# Designing a minibinder for a NUDIX domain-containing protein

The target is a NUDIX domain-containing protein from Actinomycetes.

Target sequence: MDDPKRVRTASVLLVDVQGRLLLQLRDGKAPVGPNKWAIPGGYINPGETPEFAAQRELREETGLVATNASFGLFWHGLRTFSNALGHAEWNVYCAATQAKQEDVVLGEGAAMVFLSPPEIDQLPLVENARYFVRKFLNSAHYQRLRTHR

Starting binder sequence: MNLKGLDPEKESDREILDEIVKLMAKRATGIPLSKFEVEIEFDTNTAEALVEDENGDYKPVATVNYSKEDVDFTQEELDEINKVIERVKKKQ

In silico complex, binder last:
């Protein structure tokens, strides 16, 4: 049973064959992080597992599916970011994709773009995305996923 | 205790690992289990228990590499871990 004061979130660090990450540009009316880039994801609904929620959010926001053998949990914990609503449970997954930019169907936000690490370095990320993306790009998980076939 | 059998990608095993690292933190600090938060980084197979300091910042007070380390526990600590194991079994 979840603490009613805590939100639970699920997100996916999706890596394409060129080693780029799929990131969402939040629109100017977003309640959290307007005009900043975020990892695709959202709240876990009552009754959902974090894994199901991550895959549902990815499909809804991007049209993409990440239910292949590369899908795995990268980070789990309770953490507060300055742009978050109190303490939140973060379930951050990662996966490889064969999808290309033209396969993305924008379901939320102003843009959904596969971005290279140098491009990401120049972007305003929401605080949680900045934290997780930087850890991920320096991880063995990322190196393995960028070479996944 | 041999932690190598745990798969913390599974929520039930993660609950067990959470209890283990919180008990390590209680041993190190004397602070009650309810005060700790737990983080797991799956790239490094690392679980950490953290506690809030006087400035509101969370600081790690116990760390374990659950793929490499064994942790010795007292019988009292083992009893607490076994309660969690039994609880997660009933959820399955």
């Amino acid at each position: 049973m979840d603490d009613p004061k805590r939100v639970r979130t699920a997100s996916v660090l999706l890596v394409d064959v060129q080693g780029r990450l799929l990131l969402q540009l939040r629109d100017g009316k977003a309640p959290v992080g307007p005009n900043k880039w975020a990892i695709p994801g959202g709240y876990i609904n009552p009754g959902e597992t974090p894994e199901f929620a991550a895959q549902r959010e990815l499909r809804e926001e991007t049209g993409l599916v990440a239910t292949n053998a590369s899908f795995g949990l990268f980070w789990h914990g309770l953490r507060t970011f300055s742009n978050a609503l109190g303490h939140a449970e973060w379930n951050v997954y990662c996966a490889a994709t064969q999808a290309k930019q033209e396969d993305v169907v924008l379901g939320e936000g102003a843009a959904m773009v596969f971005l290279s690490p140098p491009e990401i370095d120049q972007l305003p990320l929401v605080e949680n995305a900045r934290y997780f993306v930087r850890k991920f790009l320096n991880s063995a998980h990322y190196q393995r996923l960028r070479t996944h076939r | 205790m041999n932690l190598k059998g745990l798969d913390p990608e599974k929520e039930s095993d993660r609950e067990i690992l959470d209890e283990i690292v919180k008990l390590m933190a209680k041993r190190a600090t004397g602070i009650p289990l309810s005060k700790f938060e737990v983080e797991i980084e799956f790239d490094t197979n690392t679980a950490e228990a953290l506690v809030e300091d006087e400035n509101g910042d969370y600081k790690p007070v116990a760390t374990v590499n659950y793929s490499k380390e064994d942790v010795d526990f007292t019988q009292e600590e083992l009893d607490e871990i076994n309660k969690v194991i039994e609880r997660v079994k009933k959820k399955q």

The effect of each sequence change is inferred by modelling, so structures and outcomes alike are computed rather than measured.

## The binder's periphery and first strand

Problem: L6F enlarges the binder's Leu6, a loop residue with no steady target contact. Is this variant predicted to bind less well than the parent sequence, here the starting binder?

Solution: Yes, less well. No reliable binding pose emerges, and the contacts do not explain why.

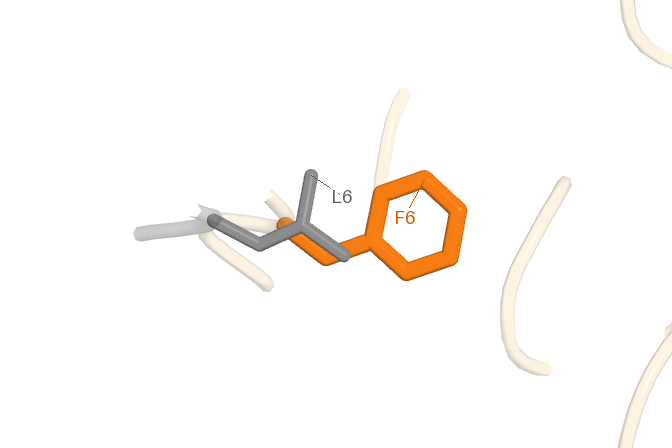
L6F, with no target residue close enough to draw; close-ups show old side chains in gray, new ones in orange and target residues in blue. Each close-up shows one of several predicted models, with close polar atoms joined by dashes; a bond that most other predictions lack is treated as absent in the text.

Problem: In the binder's first strand, Ile40 forms a backbone-to-backbone hydrogen bond with the target's His76. Characterise the predicted effect of I40F on binding.

Solution: Unfavourable, with no dependable pose. Isoleucine's branched side chain suits strands and may support this pairing better than a bulky ring.

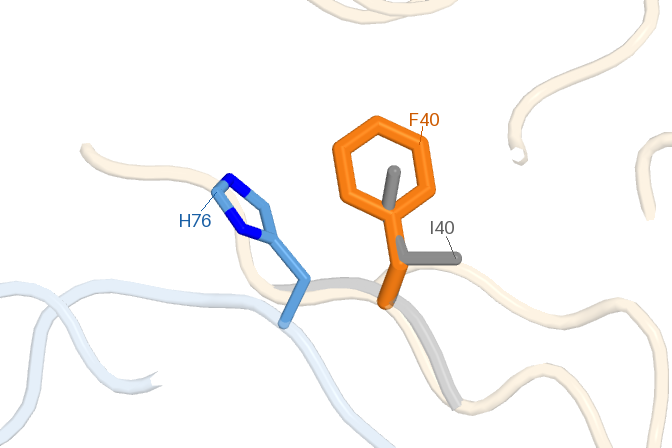
I40F beside the target's His76.

Problem: Arg87, in the binder's second helix, has no lasting target contact. Is R87K predicted to help or hurt?

Solution: Neither. Lysine keeps the positive charge and also stays clear of the target. The parent sequence is retained.

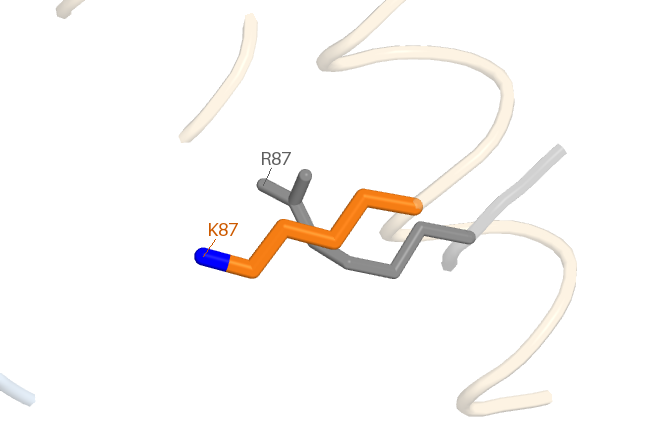
R87K, with no target residue within drawing range.

## The first strand and its adjoining loop

Problem: The binder's loop residue Asp43 rests against the target's Ser139, Ala140 and His141, hydrogen-bonding to the backbone of the last two and to the His141 side chain. Categorise D43H: is it predicted to enhance affinity, reduce it or leave it alone?

Solution: It reduces predicted affinity sharply, leaving no clear pose. A compact carboxylate can accept several hydrogen bonds at once, in an arrangement histidine probably cannot copy.

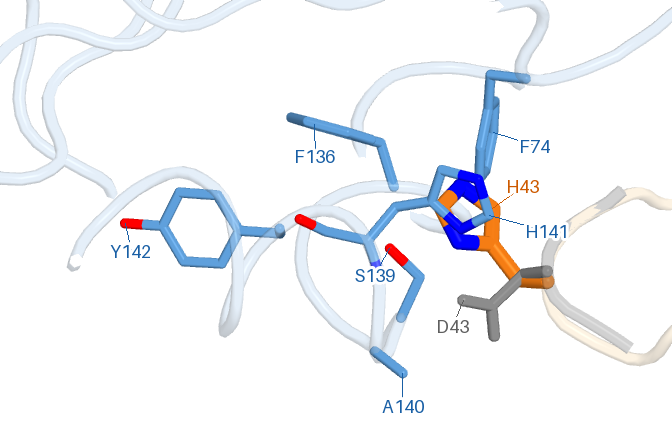
D43H laid onto the parent's pose, near the target's Ser139, Ala140 and His141.

Problem: Arg14, in the binder's first helix, lies against the target's His76. The binder's Glu39 touches the target's Trp75 and forms a salt bridge with its Arg79. Is complex formation predicted to be favoured or disfavoured by R14E with E39G?

Solution: Disfavoured, and the pose becomes uncertain. One replacement reverses a charge and the other removes a salt bridge, so either could be responsible.

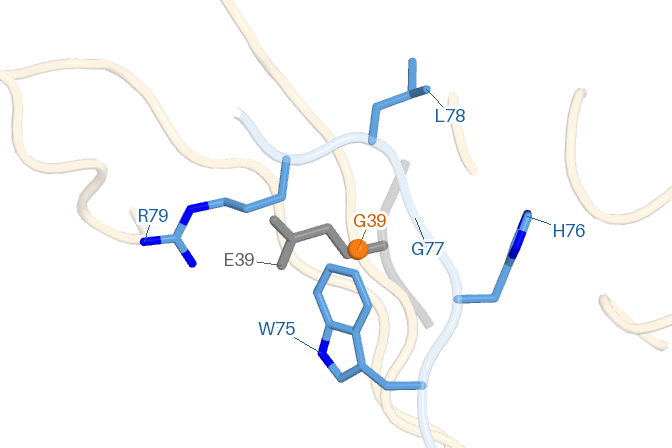
E39G beside the target's strand from Trp75 to Arg79.

Problem: The binder's Glu41 contacts the target's Trp75 and forms a salt bridge with its Lys135. Relative to the parent sequence, is the E41D variant a tighter or a looser predicted binder?

Solution: Tighter, and it becomes the parent sequence. Asp41 keeps both interactions. Its shorter side chain may hold the charge with less flexibility, although the contacts themselves reveal no difference.

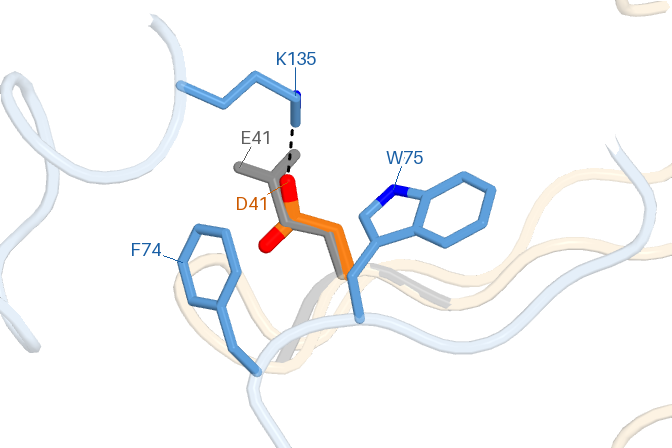
E41D with the target's Phe74, Trp75 and Lys135.

Problem: The binder's Val38 only grazes the target's Gly77 and Leu78. V38A trims it, while D41E restores the longer acid beside the target's Trp75 and Lys135. Is this variant predicted to bind less well?

Solution: Yes, far less well, with no settled pose. Undoing the earlier gain probably contributes, and alanine may support the strand less well than valine.

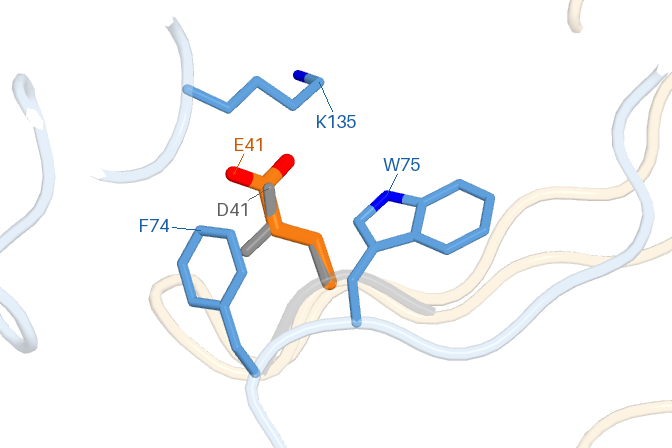
D41E with the target's Phe74, Trp75 and Lys135.

Problem: E39Y and D41E alter the binder's two acids on the target's Trp75, which pair with its Arg79 and Lys135 respectively. Characterise their predicted effect.

Solution: Strongly unfavourable; the model cannot place the binder reliably. Tyrosine cannot form the salt bridge, though its effect is entangled with the return to Glu41.

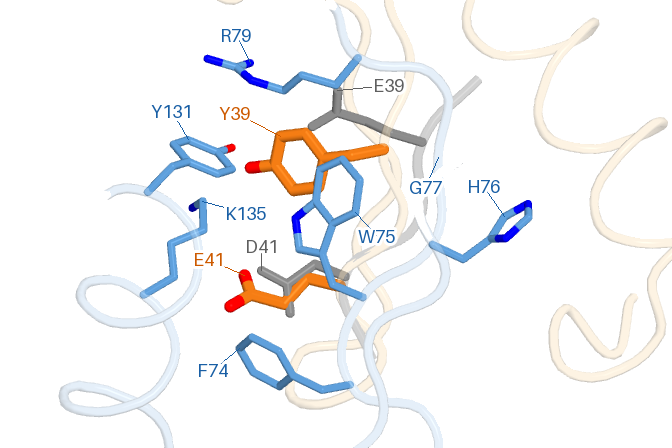
E39Y and D41E near the target's Trp75, Arg79, Tyr131 and Lys135.

Problem: The binder's Phe42 spreads across the target's Leu73, Phe74, Trp75 and His76, with a backbone hydrogen bond to Phe74. Is F42I, together with E39L at the salt bridge to the target's Arg79, predicted to help or hurt?

Solution: It hurts badly, and no convincing pose remains. Both new side chains are hydrophobic, but isoleucine lacks a broad aromatic face and leucine lacks a charge. Either loss may matter.

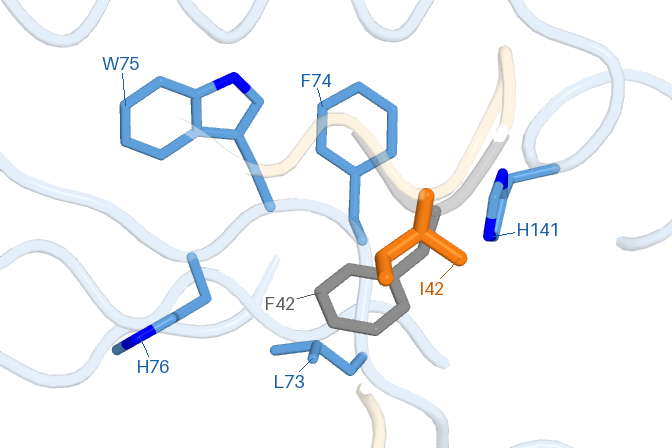
F42I near the target's Leu73, Phe74, Trp75 and His76.

## The binder's outlying loop and helix

Problem: Neither Leu6 nor Arg87 of the binder steadily touches the target. Categorise L6F with R87K by its predicted effect on affinity.

Solution: Strongly affinity-enhancing in the model, and this variant becomes the parent sequence. Phe6 still makes no steady contact, and Lys87 just brushes the target's Met1.

Elsewhere, the binder's Glu37 leaves the target's Leu78, gaining a salt bridge with its Arg79 and a hydrogen bond to its Thr80 backbone. The binder's Glu9 loosens its contact with the target's Leu73. The benefit may therefore be indirect. Neither replacement helped alone in the starting binder, which lacked Asp41, so neither can take sole credit.

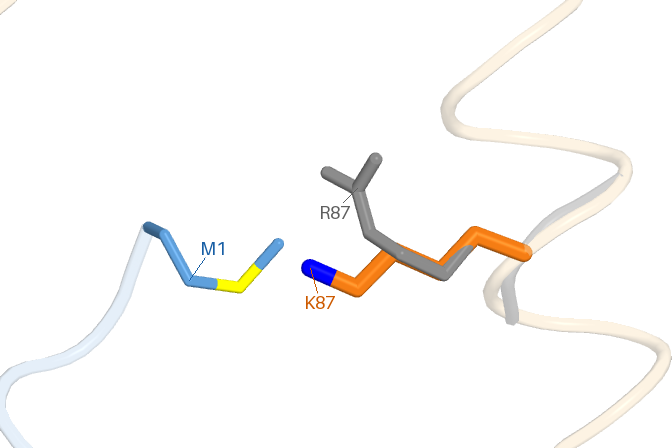
R87K near the target's Met1, with the old binder laid onto the new pose.

## Along the paired strands

Problem: Besides its bonds to the target's Arg79 and Thr80, the binder's Glu37 hydrogen-bonds to the target's His87. The binder's Ile40 still pairs with the target's His76. Is complex formation predicted to be favoured by E37N with I40D?

Solution: No, it is heavily disfavoured, with no trustworthy pose. Asparagine is shorter and uncharged, while aspartate is a poor strand former; both could contribute.

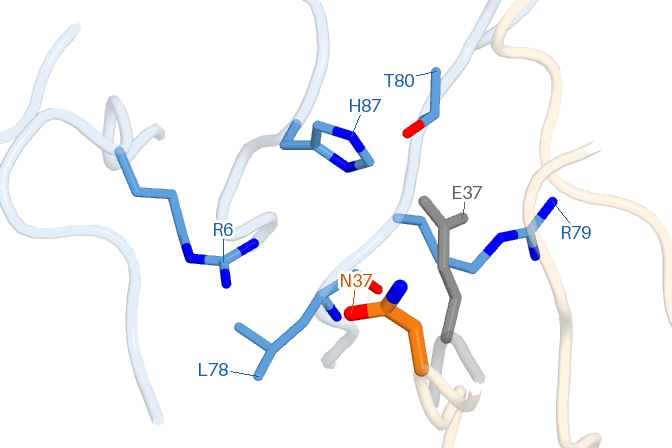
E37N laid onto the parent's pose, near the target's Arg79, Thr80 and His87.

Problem: I40P and F42Y change the binder residues whose backbones pair with the target's His76 and Phe74. Is the variant predicted to bind more tightly or more loosely?

Solution: Much more loosely, with its placement unresolved. Proline lacks the backbone NH used in strand pairing, making it a likely cause, but tyrosine's added hydroxyl is not tested separately.

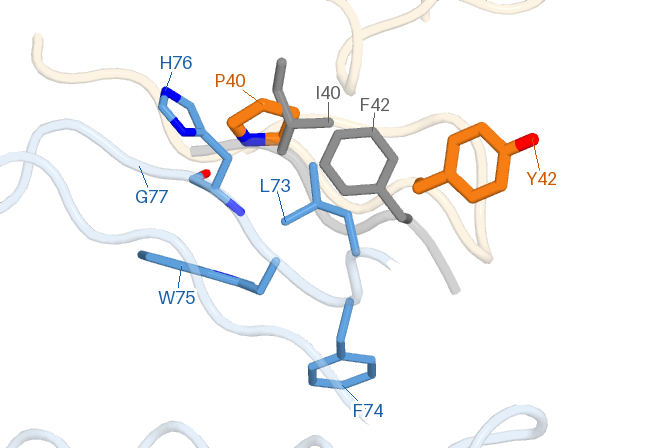
I40P and F42Y laid onto the parent's pose, along the target's Leu73 to Gly77.

Problem: The binder's Glu39 now hydrogen-bonds to the target's Tyr131 as well as engaging its Trp75 and Arg79. Is the E39A variant predicted to bind less well?

Solution: Yes, much less well. Ala39 still touches Trp75, but both polar interactions vanish. The binder's Glu37 also loses its Arg79 salt bridge and Thr80 backbone bond, returning to the target's Leu78. Glu39's carboxylate thus appears to organise a wider network, consistent with the setback in every variant that removes it.

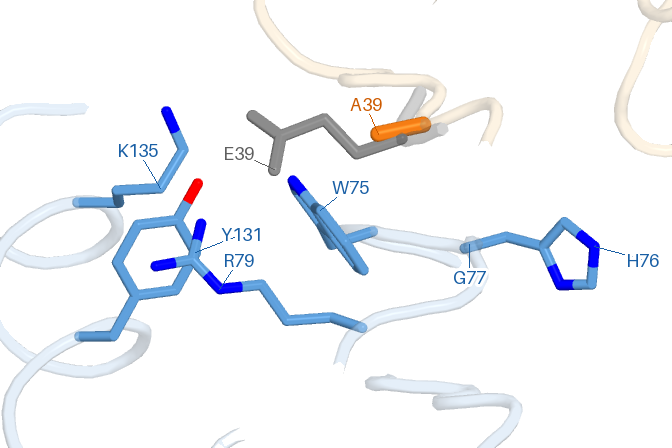
E39A near the target's Trp75, Arg79 and Tyr131.

Problem: The binder's Glu9 lightly touches the target's Leu73, while the binder's Arg14 lies against and hydrogen-bonds to the target's His76. Characterise the predicted effect of E9L with R14E.

Solution: Very unfavourable, with no well-defined pose. Losing arginine's long hydrogen-bond donor is a plausible cause, though R14E is never tested alone.

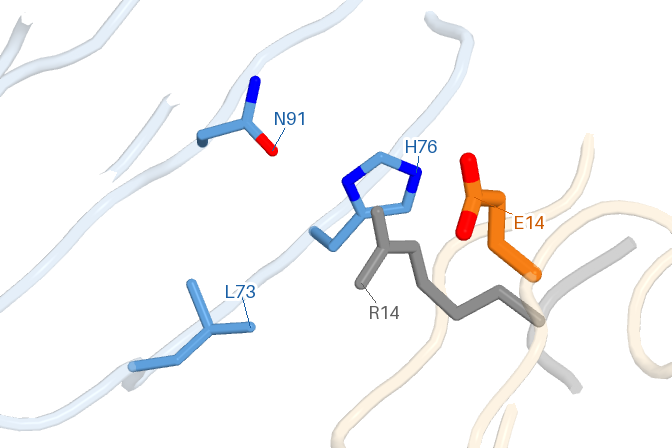
R14E laid onto the parent's pose, near the target's Leu73, His76 and Asn91.

Problem: The binder's Ile40 retains its backbone bond to the target's His76. In this parent sequence, is I40F predicted to help or hurt?

Solution: It hurts. Phe40 keeps that bond, and the binder's Glu9 and Tyr58 gain contact with the target's Leu73 and His87 respectively. However, the binder's Glu37 loses its Arg79 salt bridge and Thr80 backbone bond, suggesting that the ring shifts how the strand sits.

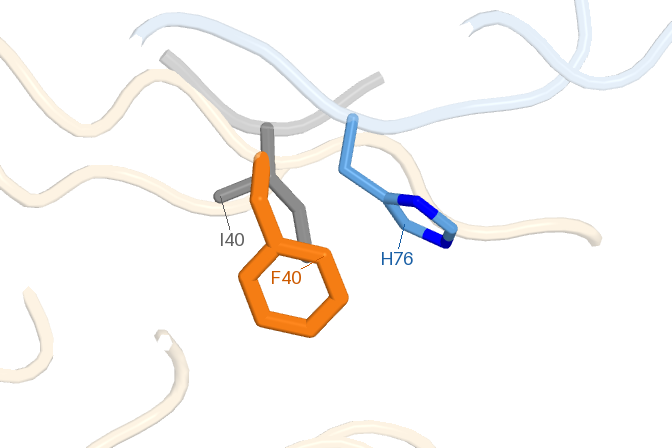
I40F beside the target's His76.

## What the target wants

The best design carries L6F, E41D and R87K, and is predicted to bind far better than the starting binder.

Final sequence: MNLKGFDPEKESDREILDEIVKLMAKRATGIPLSKFEVEIDFDTNTAEALVEDENGDYKPVATVNYSKEDVDFTQEELDEINKVIEKVKKKQ

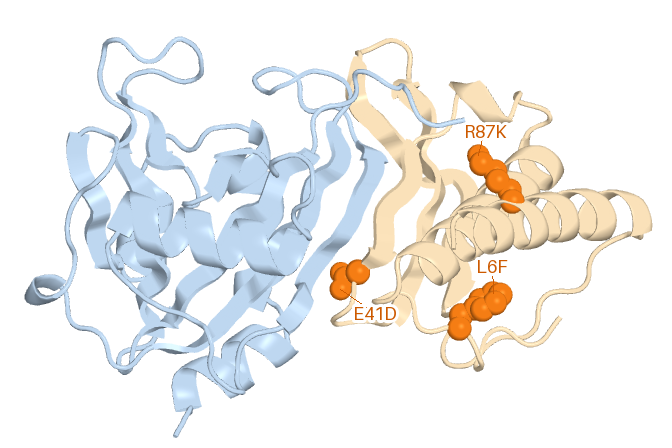
The final complex, with the target pale blue, the binder pale orange and side chains changed from the start as orange spheres.

The predictions favour a binder that pairs edge to edge with the target's strand: Val38 with the target's Leu78, Ile40 with its His76, and Phe42 with its Phe74. Branched, strand-forming side chains appear to suit positions 38 and 40, and a broad aromatic ring position 42.

Acids supply much of the rest. The binder's Glu37 and Glu39 share the target's Arg79, while Asp43 grips the target's Ala140 and His141. The binder's Arg14 adds a hydrogen bond to the target's His76. Aspartate is preferred at binder position 41, although it is not among the final model's main contacts, and Phe6 and Lys87 are best kept together.

The predictions argue against removing the charge at binder position 39, putting histidine at 43 or phenylalanine at 40. Proline or aspartate at 40 and charge reversal at 14 also look risky, though that evidence comes only from combined replacements.